User: The target is the thiamine biosynthesis protein ThiS from Burkholderiales: MRVIVNQIAKEVSDGSTIDDVLLLIDAKPPFAVAINYEFVPKTRHAEEVLREGDEMEVISPVTGG

The starting antibody Fv, numbered sequentially along each chain (heavy, HC; light, LC), is: VH: EVQLQESGTELVKPGASVKISCKASGYTFTGYYMHWVKQRPEQGLEWIGYINPYDGYTKYNEKFKVKATLTADQSSSTAYMQLNSLTSEDSAVYFCKRSDKRSEGGDYWGQGTTLTVSS VL: DIELTQSPSSLSASLGGKVTITCKASQDVIIFLGWYQHKPGKGPRLLIHYANRLRPGIPSRFRGSGSGRDYSFSISNLEGGDIATYYCLQNFNSPTFGGGTKLEIK

Backbone model:
């Protein structure tokens, strides 16, 4: 399926969770995650299944540094 | 076209319960969170909670955690909000709102359900 | 719950002018802060999300900025159609709205 991660399209397996995509992009803590402009707490990352066309944003709380 | 059709105006007695519906059409219901918002003139807008219709996950504003119960029926593409133990403070307009995806550019709200709690 | 302190509660400005509204969160919301326009008889309209990202179709004279706990929103080149109440919204944890800012244009 196709999802958008930090504004870049990615092809991922159907049933992929937020955690699966974080691993794929080698995301490094600390970060916050949003799906379609909705914050998703870390406790949900293993359970939140992505859907076709979902927009995932991985946001660093500390910018510039 | 995306449409969110809410149930009609409700007049109910204190202490009762009401279940407000929001029927979605024109998009994949399970692909988007459904939010609920309360509007009163002097109180402005208050966010109640959302439901992920895909898996039934809910998140509530702490103020509404006991008052409201959010559910979704995938087969009818309908989200529901039940309000319990109604008081005059629950008299308001209640909106359902679909979450947004940037690629669609839509900000979709139901028409609102006016709830009046009166003896 | 995260409390949003929105200032000012009301504004009056001239056509073509500029206004600035601030929103201070009781804790860090990590740019999960949006701005809504609400006109009487209509549903609220989301203008900005992630603190500074305009939605498609929203004019660039609307701008947002900020991070952490401190956010601001501005409208340049004010038009009559901008008469509305504006709300900040945080959606980092249990979404909450600010108290609103009523904008009048004379």
């Amino acid at each position: 399926m196709r999802v958008i991660v930090n504004q870049i399209a990615k092809e991922v397996s159907d049933g992929s969770t937020i955690d699966d995509v974080l691993l794929l992009i080698d995301a490094k803590p600390p970060f916050a995650v949003a799906i379609n402009y909705e914050f998703v707490p870390k406790t949900r990352h293993a359970e939140e299944v992505l859907r076709e066309g979902d927009e995932m944003e991985v946001i660093s709380p500390v910018t510039g540094g | 076209e995306v449409q969110l059709q809410e149930s009609g105006t409700e007049l109910v007695k204190p202490g009762a319960s009401v279940k407000i519906s929001c029927k979605a059409s024109g998009y994949t219901f399970t692909g988007y969170y459904m939010h609920w918002v309360k509007q009163r003139p002097e109180q402005g807008l208050e966010w109640i909670g959302y439901i992920n219709p895909y898996d039934g996950y809910t998140k509530y504003n702490e103020k509404f955690k006991v008052k409201a119960t959010l559910t979704a029926d995938q087969s009818s593409s309908t989200a529901y909000m039940q309000l319990n133990s109604l008081t005059s403070e629950d008299s308001a307009v209640y909106f359902c709102k679909r979450s947004d995806k940037r690629s669609e550019g839509g900000d979709y709200w139901g028409q609102g359900t006016t709830l009046t709690v009166s003896s | 719950d995260i409390e949003l302190t929105q200032s000012p509660s009301s504004l009056s400005a001239s056509l073509g002018g500029k206004v600035t509204i601030t929103c201070k969160a009781s804790q860090d919301v990590i740019i999960f802060l949006g701005w809504y326009q609400h006109k009487p008889g209509k549903g609220p309209r989301l203008l900005i999300h992630y603190a500074n990202r305009l939605r498609p179709g929203i004019p660039s004279r609307f701008r947002g900025s900020g991070s952490g706990r401190d956010y601001s929103f501005s409208i340049s080149n004010l038009e009559g159609g901008d008469i509305a109440t504006y709300y900040c919204l945080q959606n980092f944890n249990s979404p909450t709205f600010g108290g609103g800012t009523k904008l009048e244009i004379k």

Model: All structures and binding changes here are computed predictions, not measurements.

User: Following HC S99Q, how does binding compare with the starting design, our reference?

Model: It is predicted to bind comparably. Ser99 in CDR-H3 has no stable target contact, while the longer glutamine reaches target Asn36. HC Ser103 loses its backbone hydrogen bond to target Glu55, which may cancel the gain. The reference stays.

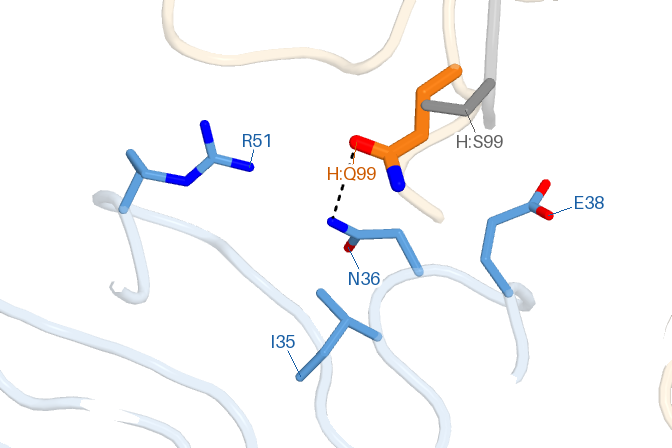
HC S99Q, with the old side chain gray, the new one orange, and target Ile35, Asn36, Glu38 and Arg51 blue. These views use one predicted model apiece and draw its polar contacts as dashes; a bond that most other predictions lack is treated as absent in the text.

User: What does HC Y33N do to complex formation?

Model: Complex formation is predicted to be strongly favoured. Tyr33 in CDR-H1 lies against target Glu38 and Glu48, hydrogen bonding to the latter. Asparagine instead bonds to target Glu38 and Arg51, and HC Asn52 also gains a bond to that arginine. A compact amide that both donates and accepts hydrogen bonds seems to suit this patch of mixed charges. This becomes the reference.

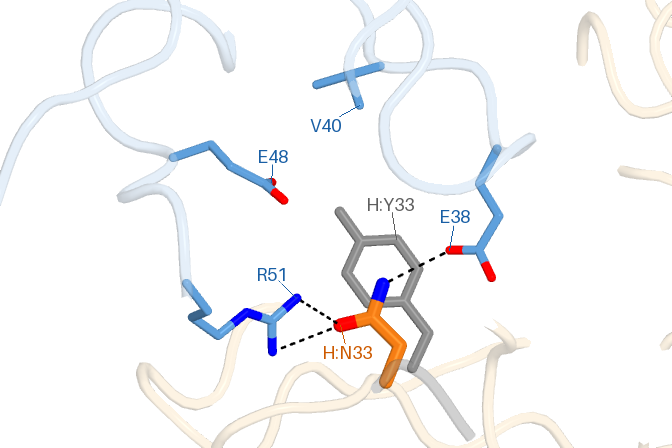
HC Y33N with target Glu38, Val40, Glu48 and Arg51.

User: Would HC Y57F/LC F92D help or hurt the interaction?

Model: Hurt, by prediction, so neither is kept. HC position 57 in CDR-H2 still rests on target Arg44, and LC position 92 in CDR-L3 on target Phe39. A charged aspartate is probably a poor partner for that ring, but this step cannot separate its effect from the lost tyrosine hydroxyl.

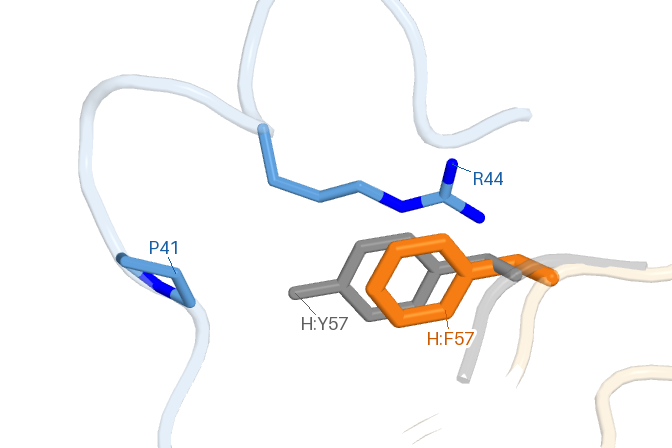
HC Y57F with target Pro41 and Arg44.

User: How does HC N52S compare with the reference?

Model: It is expected to bind worse. Asn52 in CDR-H2 hydrogen bonds to target Arg51, whereas serine only grazes it, probably being too short to hold the bond. Asparagine stays.

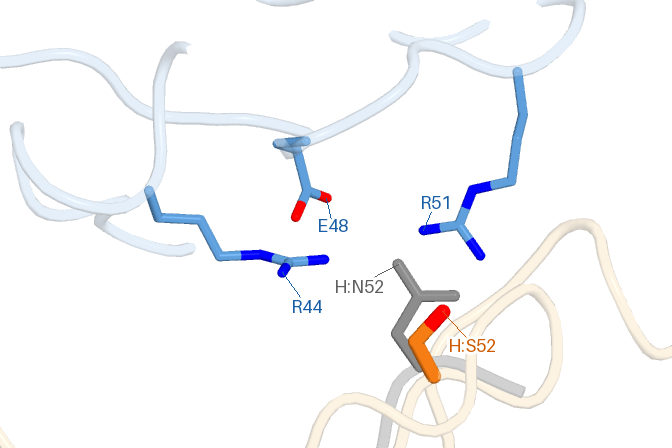
HC N52S with target Arg44, Glu48 and Arg51.

User: Predict the effect of LC I30V/F92Y on complex formation.

Model: It is predicted to be about unaffected. Valine in CDR-L1 keeps isoleucine's contact with target Pro61, and tyrosine keeps phenylalanine's with target Phe39. These conservative edits appear to preserve the packing. LC Gly34 gains a backbone hydrogen bond to target Tyr37 without evident benefit, and the reference stands.

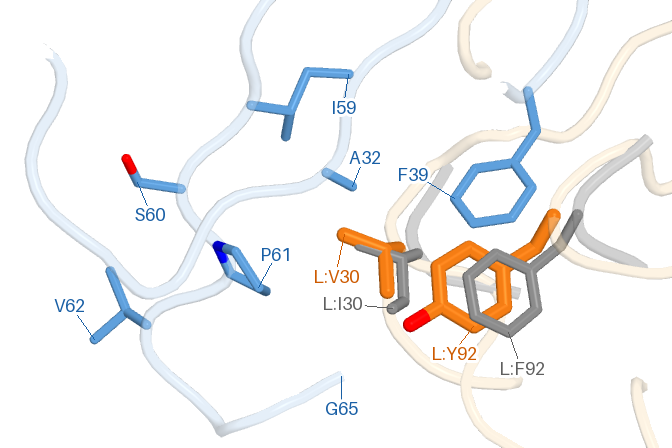
LC I30V/F92Y with target residues including Phe39, Ile59 and Pro61.

User: Would HC D55E/LC F92I help or hurt?

Model: The prediction is that it hurts. Glutamate in CDR-H2 retains aspartate's salt bridge to target Arg44, and isoleucine still meets target Phe39, but HC Tyr54 loses contact with target Val49. The longer acid may shift its loop, or LC position 92 may prefer a ring. Both edits are dropped.

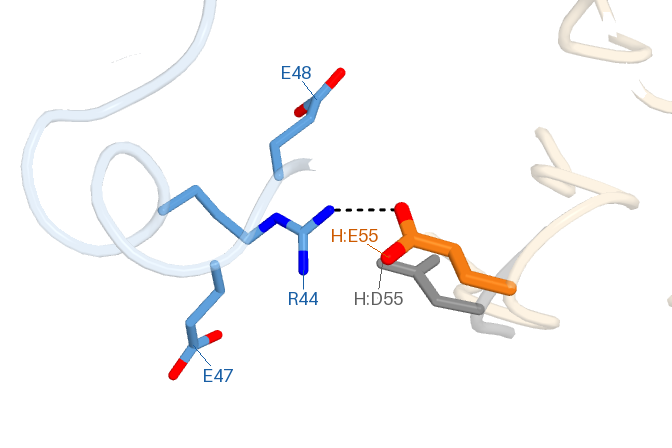
HC D55E with target Arg44, Glu47 and Glu48.

User: Following HC N33Y/E104S, how does binding compare?

Model: Modelled binding is worse, so the reference holds. Tyrosine returns to its old contacts with target Glu38 and Glu48, giving up asparagine's hydrogen bonds. HC Asn52 switches from target Arg51 to Glu48, and HC Asp55 again sits near that like charge. Position 104 in CDR-H3 makes no lasting contact either way. Given the earlier Y33N step, the reversal is the likely cause.

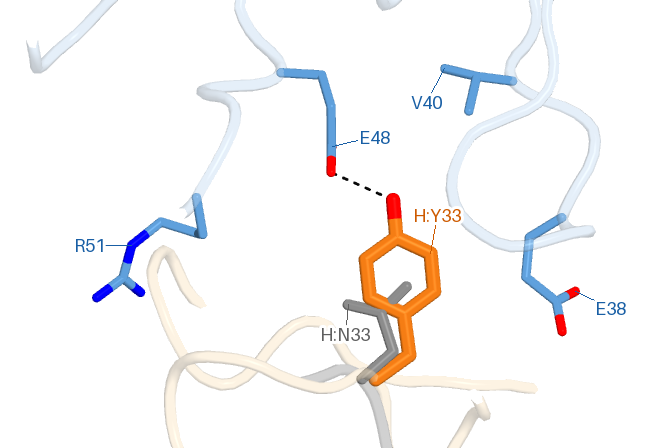
HC N33Y with target Glu38, Val40, Glu48 and Arg51.

User: What does LC R55Q do to complex formation?

Model: It is predicted to leave it much the same. Neither arginine nor glutamine at this CDR-L2 position engages the target steadily, which probably explains why the charge matters little. The edit is not kept.

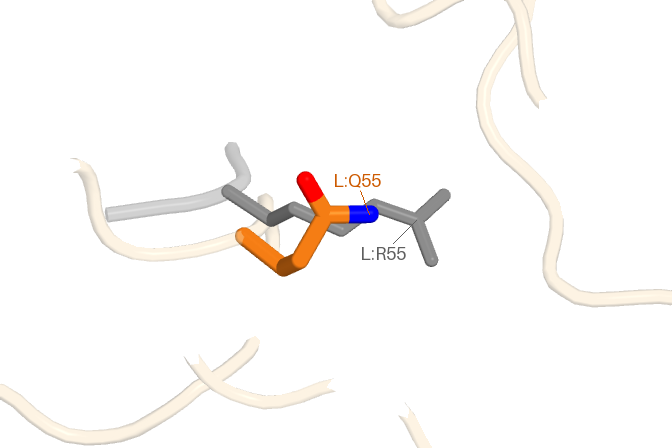
LC R55Q, with no target residue near enough to draw.

User: Does LC P95Y help or hurt?

Model: Neither, really, in the prediction. Pro95 in CDR-L3 has no stable target contact, and tyrosine only brushes target Glu38, apparently too lightly to matter. The reference is unchanged.

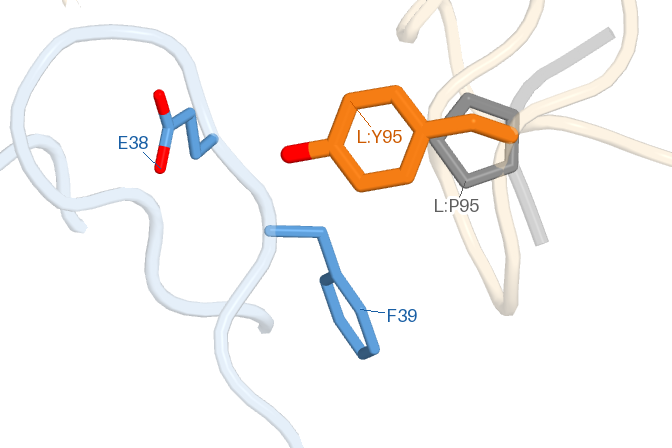
LC P95Y with target Glu38 and Phe39.

User: How does HC N33F/Y57F compare with the reference?

Model: It is predicted to bind far worse and is discarded. In the reference, HC Asn33 bonds to target Glu38 and Arg51, and HC Tyr57 lies against target Arg44. The variant cannot be placed reliably, so its contacts are unknown. Phenylalanine cannot supply asparagine's hydrogen bonds, a plausible cost, though Y57F may contribute.

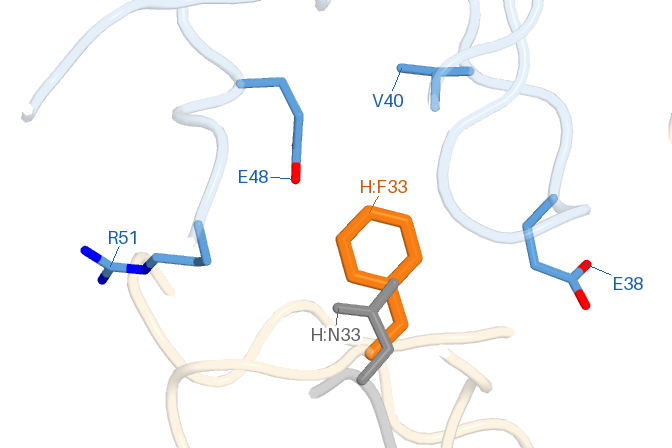
HC N33F with target Glu38, Val40, Glu48 and Arg51.

User: Predict the outcome of HC N52F/LC Y50H on complex formation.

Model: It is predicted to be strongly disfavoured, so neither edit carries forward. In the reference, HC Asn52 bonds to target Arg51, while LC Tyr50 in CDR-L2 nestles against target Ala34, Tyr37, Glu57 and Ile59 and bonds to the Tyr37 backbone. Disturbing either site could be costly, but no trustworthy bound arrangement emerges to show which matters.

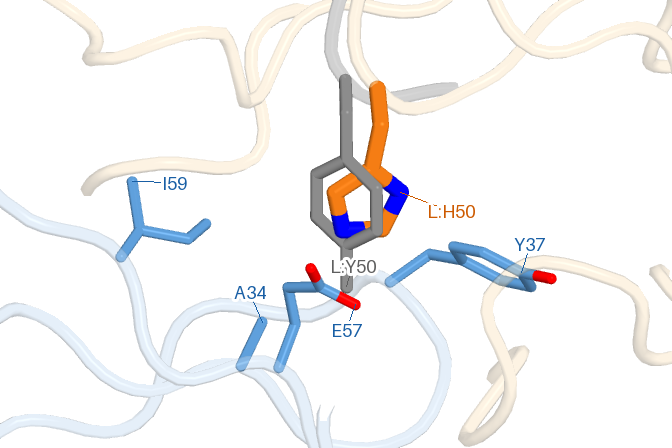
LC Y50H, laid onto the earlier design's pose, with target Ala34, Tyr37, Glu57 and Ile59.

User: Would LC N91W help or hurt?

Model: It is expected to hurt. Asn91 in CDR-L3 hydrogen bonds to the backbone of target Tyr37. Tryptophan loses that bond and only skims target Tyr37 and Phe39, suggesting that bulk is no substitute for a well-placed amide. HC Arg102 gains a backbone bond to target Glu55, apparently too little to compensate. Asparagine stays.

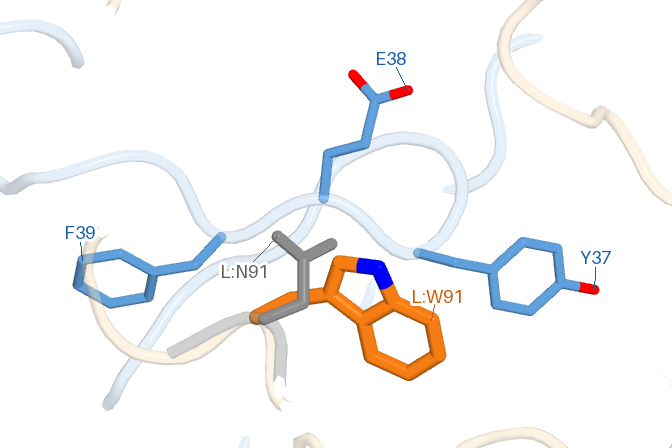
LC N91W with target Tyr37, Glu38 and Phe39.

User: Following HC S99Q/R102P, how does binding compare?

Model: It is predicted to bind better. In the reference's CDR-H3, Ser99 hardly reaches target Glu38 and Arg102 has no steady contact. Now Gln99 lies against target Asn36 and Glu38, hydrogen bonding to the latter, and Pro102 meets target Asn36 and Glu55. LC Gly34 also gains a backbone bond to target Tyr37.

Glutamine adds reach, and proline may stiffen the loop. S99Q alone makes little difference in the starting design, but that background has HC Tyr33, so neither edit can take sole credit. The pair enters the reference.

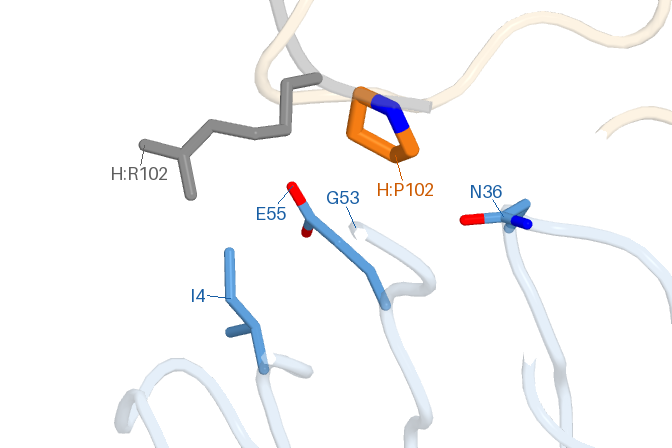
HC R102P with target Ile4, Asn36, Gly53 and Glu55.

User: What does LC F32L do to complex formation?

Model: Little change is predicted. Phe32 in CDR-L1 covers target Ala34, Phe39 and Ile59. Leucine keeps the latter two and trades Ala34 for target Tyr37, while LC Arg53 picks up target Gln7. Either hydrophobic side chain seems adequate, and the reference keeps phenylalanine.

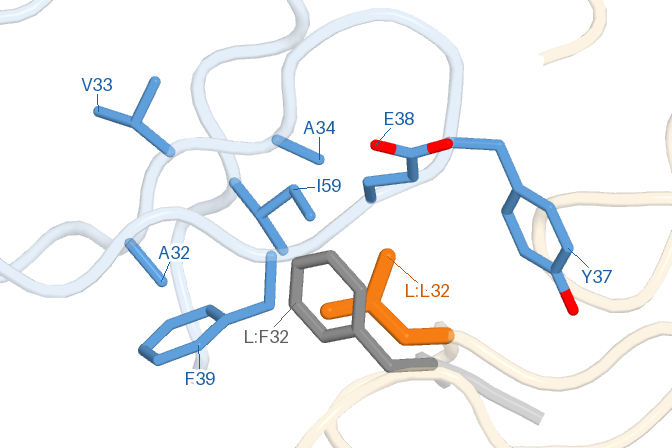
LC F32L with target residues including Ala34, Tyr37, Phe39 and Ile59.

User: Would LC P95K help or hurt?

Model: Help, by prediction. Where proline makes no steady contact, lysine forms a salt bridge with target Glu38. HC Asn33 and His35 lose their hydrogen bonds to that glutamate, but HC Tyr50 now leans on it, and HC Lys101 reaches target Gly53. Since tyrosine at LC position 95 changes little, the gain probably comes from positive charge rather than from removing proline. This becomes the reference.

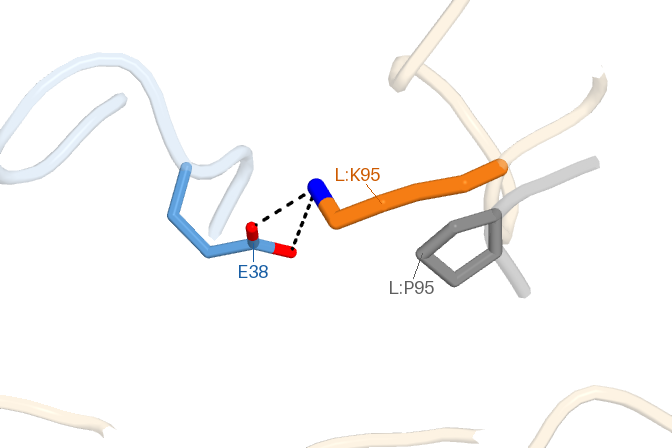
LC P95K with target Glu38.

User: Which design is best overall?

Model: The one with HC Y33N/S99Q/R102P and LC P95K. It is predicted to bind far better than the start, with moderate confidence in the modelled interface. Its sequence is: VH: EVQLQESGTELVKPGASVKISCKASGYTFTGYNMHWVKQRPEQGLEWIGYINPYDGYTKYNEKFKVKATLTADQSSSTAYMQLNSLTSEDSAVYFCKRQDKPSEGGDYWGQGTTLTVSS VL: DIELTQSPSSLSASLGGKVTITCKASQDVIIFLGWYQHKPGKGPRLLIHYANRLRPGIPSRFRGSGSGRDYSFSISNLEGGDIATYYCLQNFNSKTFGGGTKLEIK

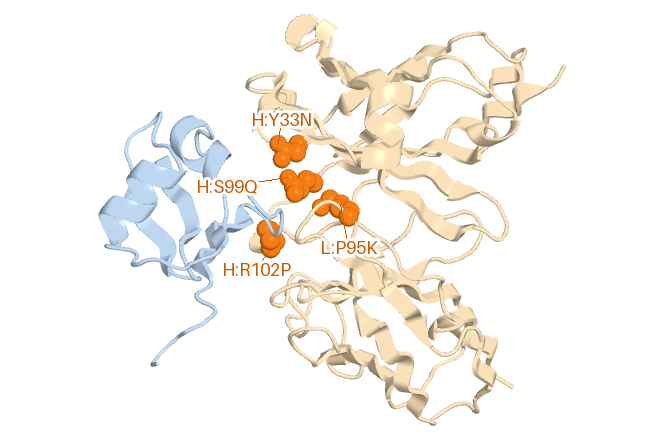
The final complex, with the target pale blue, the binder pale orange and side chains that differ from the start as orange spheres.

User: What does this target want from a binder?

Model: The predictions favour well-placed polar partners for target Arg51 and Glu38: asparagines at HC 33 and 52 for the arginine, and lysine at LC 95 for the glutamate. HC Gln99 and Pro102, taken together, add contact across target Asn36, Glu38 and Glu55. HC Asp55, HC Lys101 and LC Arg53 form salt bridges to target Arg44, Asp54 and Glu57 respectively, though no step isolates their worth.

Around target Tyr37, Phe39 and Ile59, the predictions favour keeping the amide of LC Asn91, a hydrophobic residue at LC 32, and probably LC Tyr50 and an aromatic ring at LC 92. They argue against aromatics at HC 33, serine at HC 52 and tryptophan at LC 91. Phenylalanine at HC 52 or 57 is also suspect, though only from paired edits.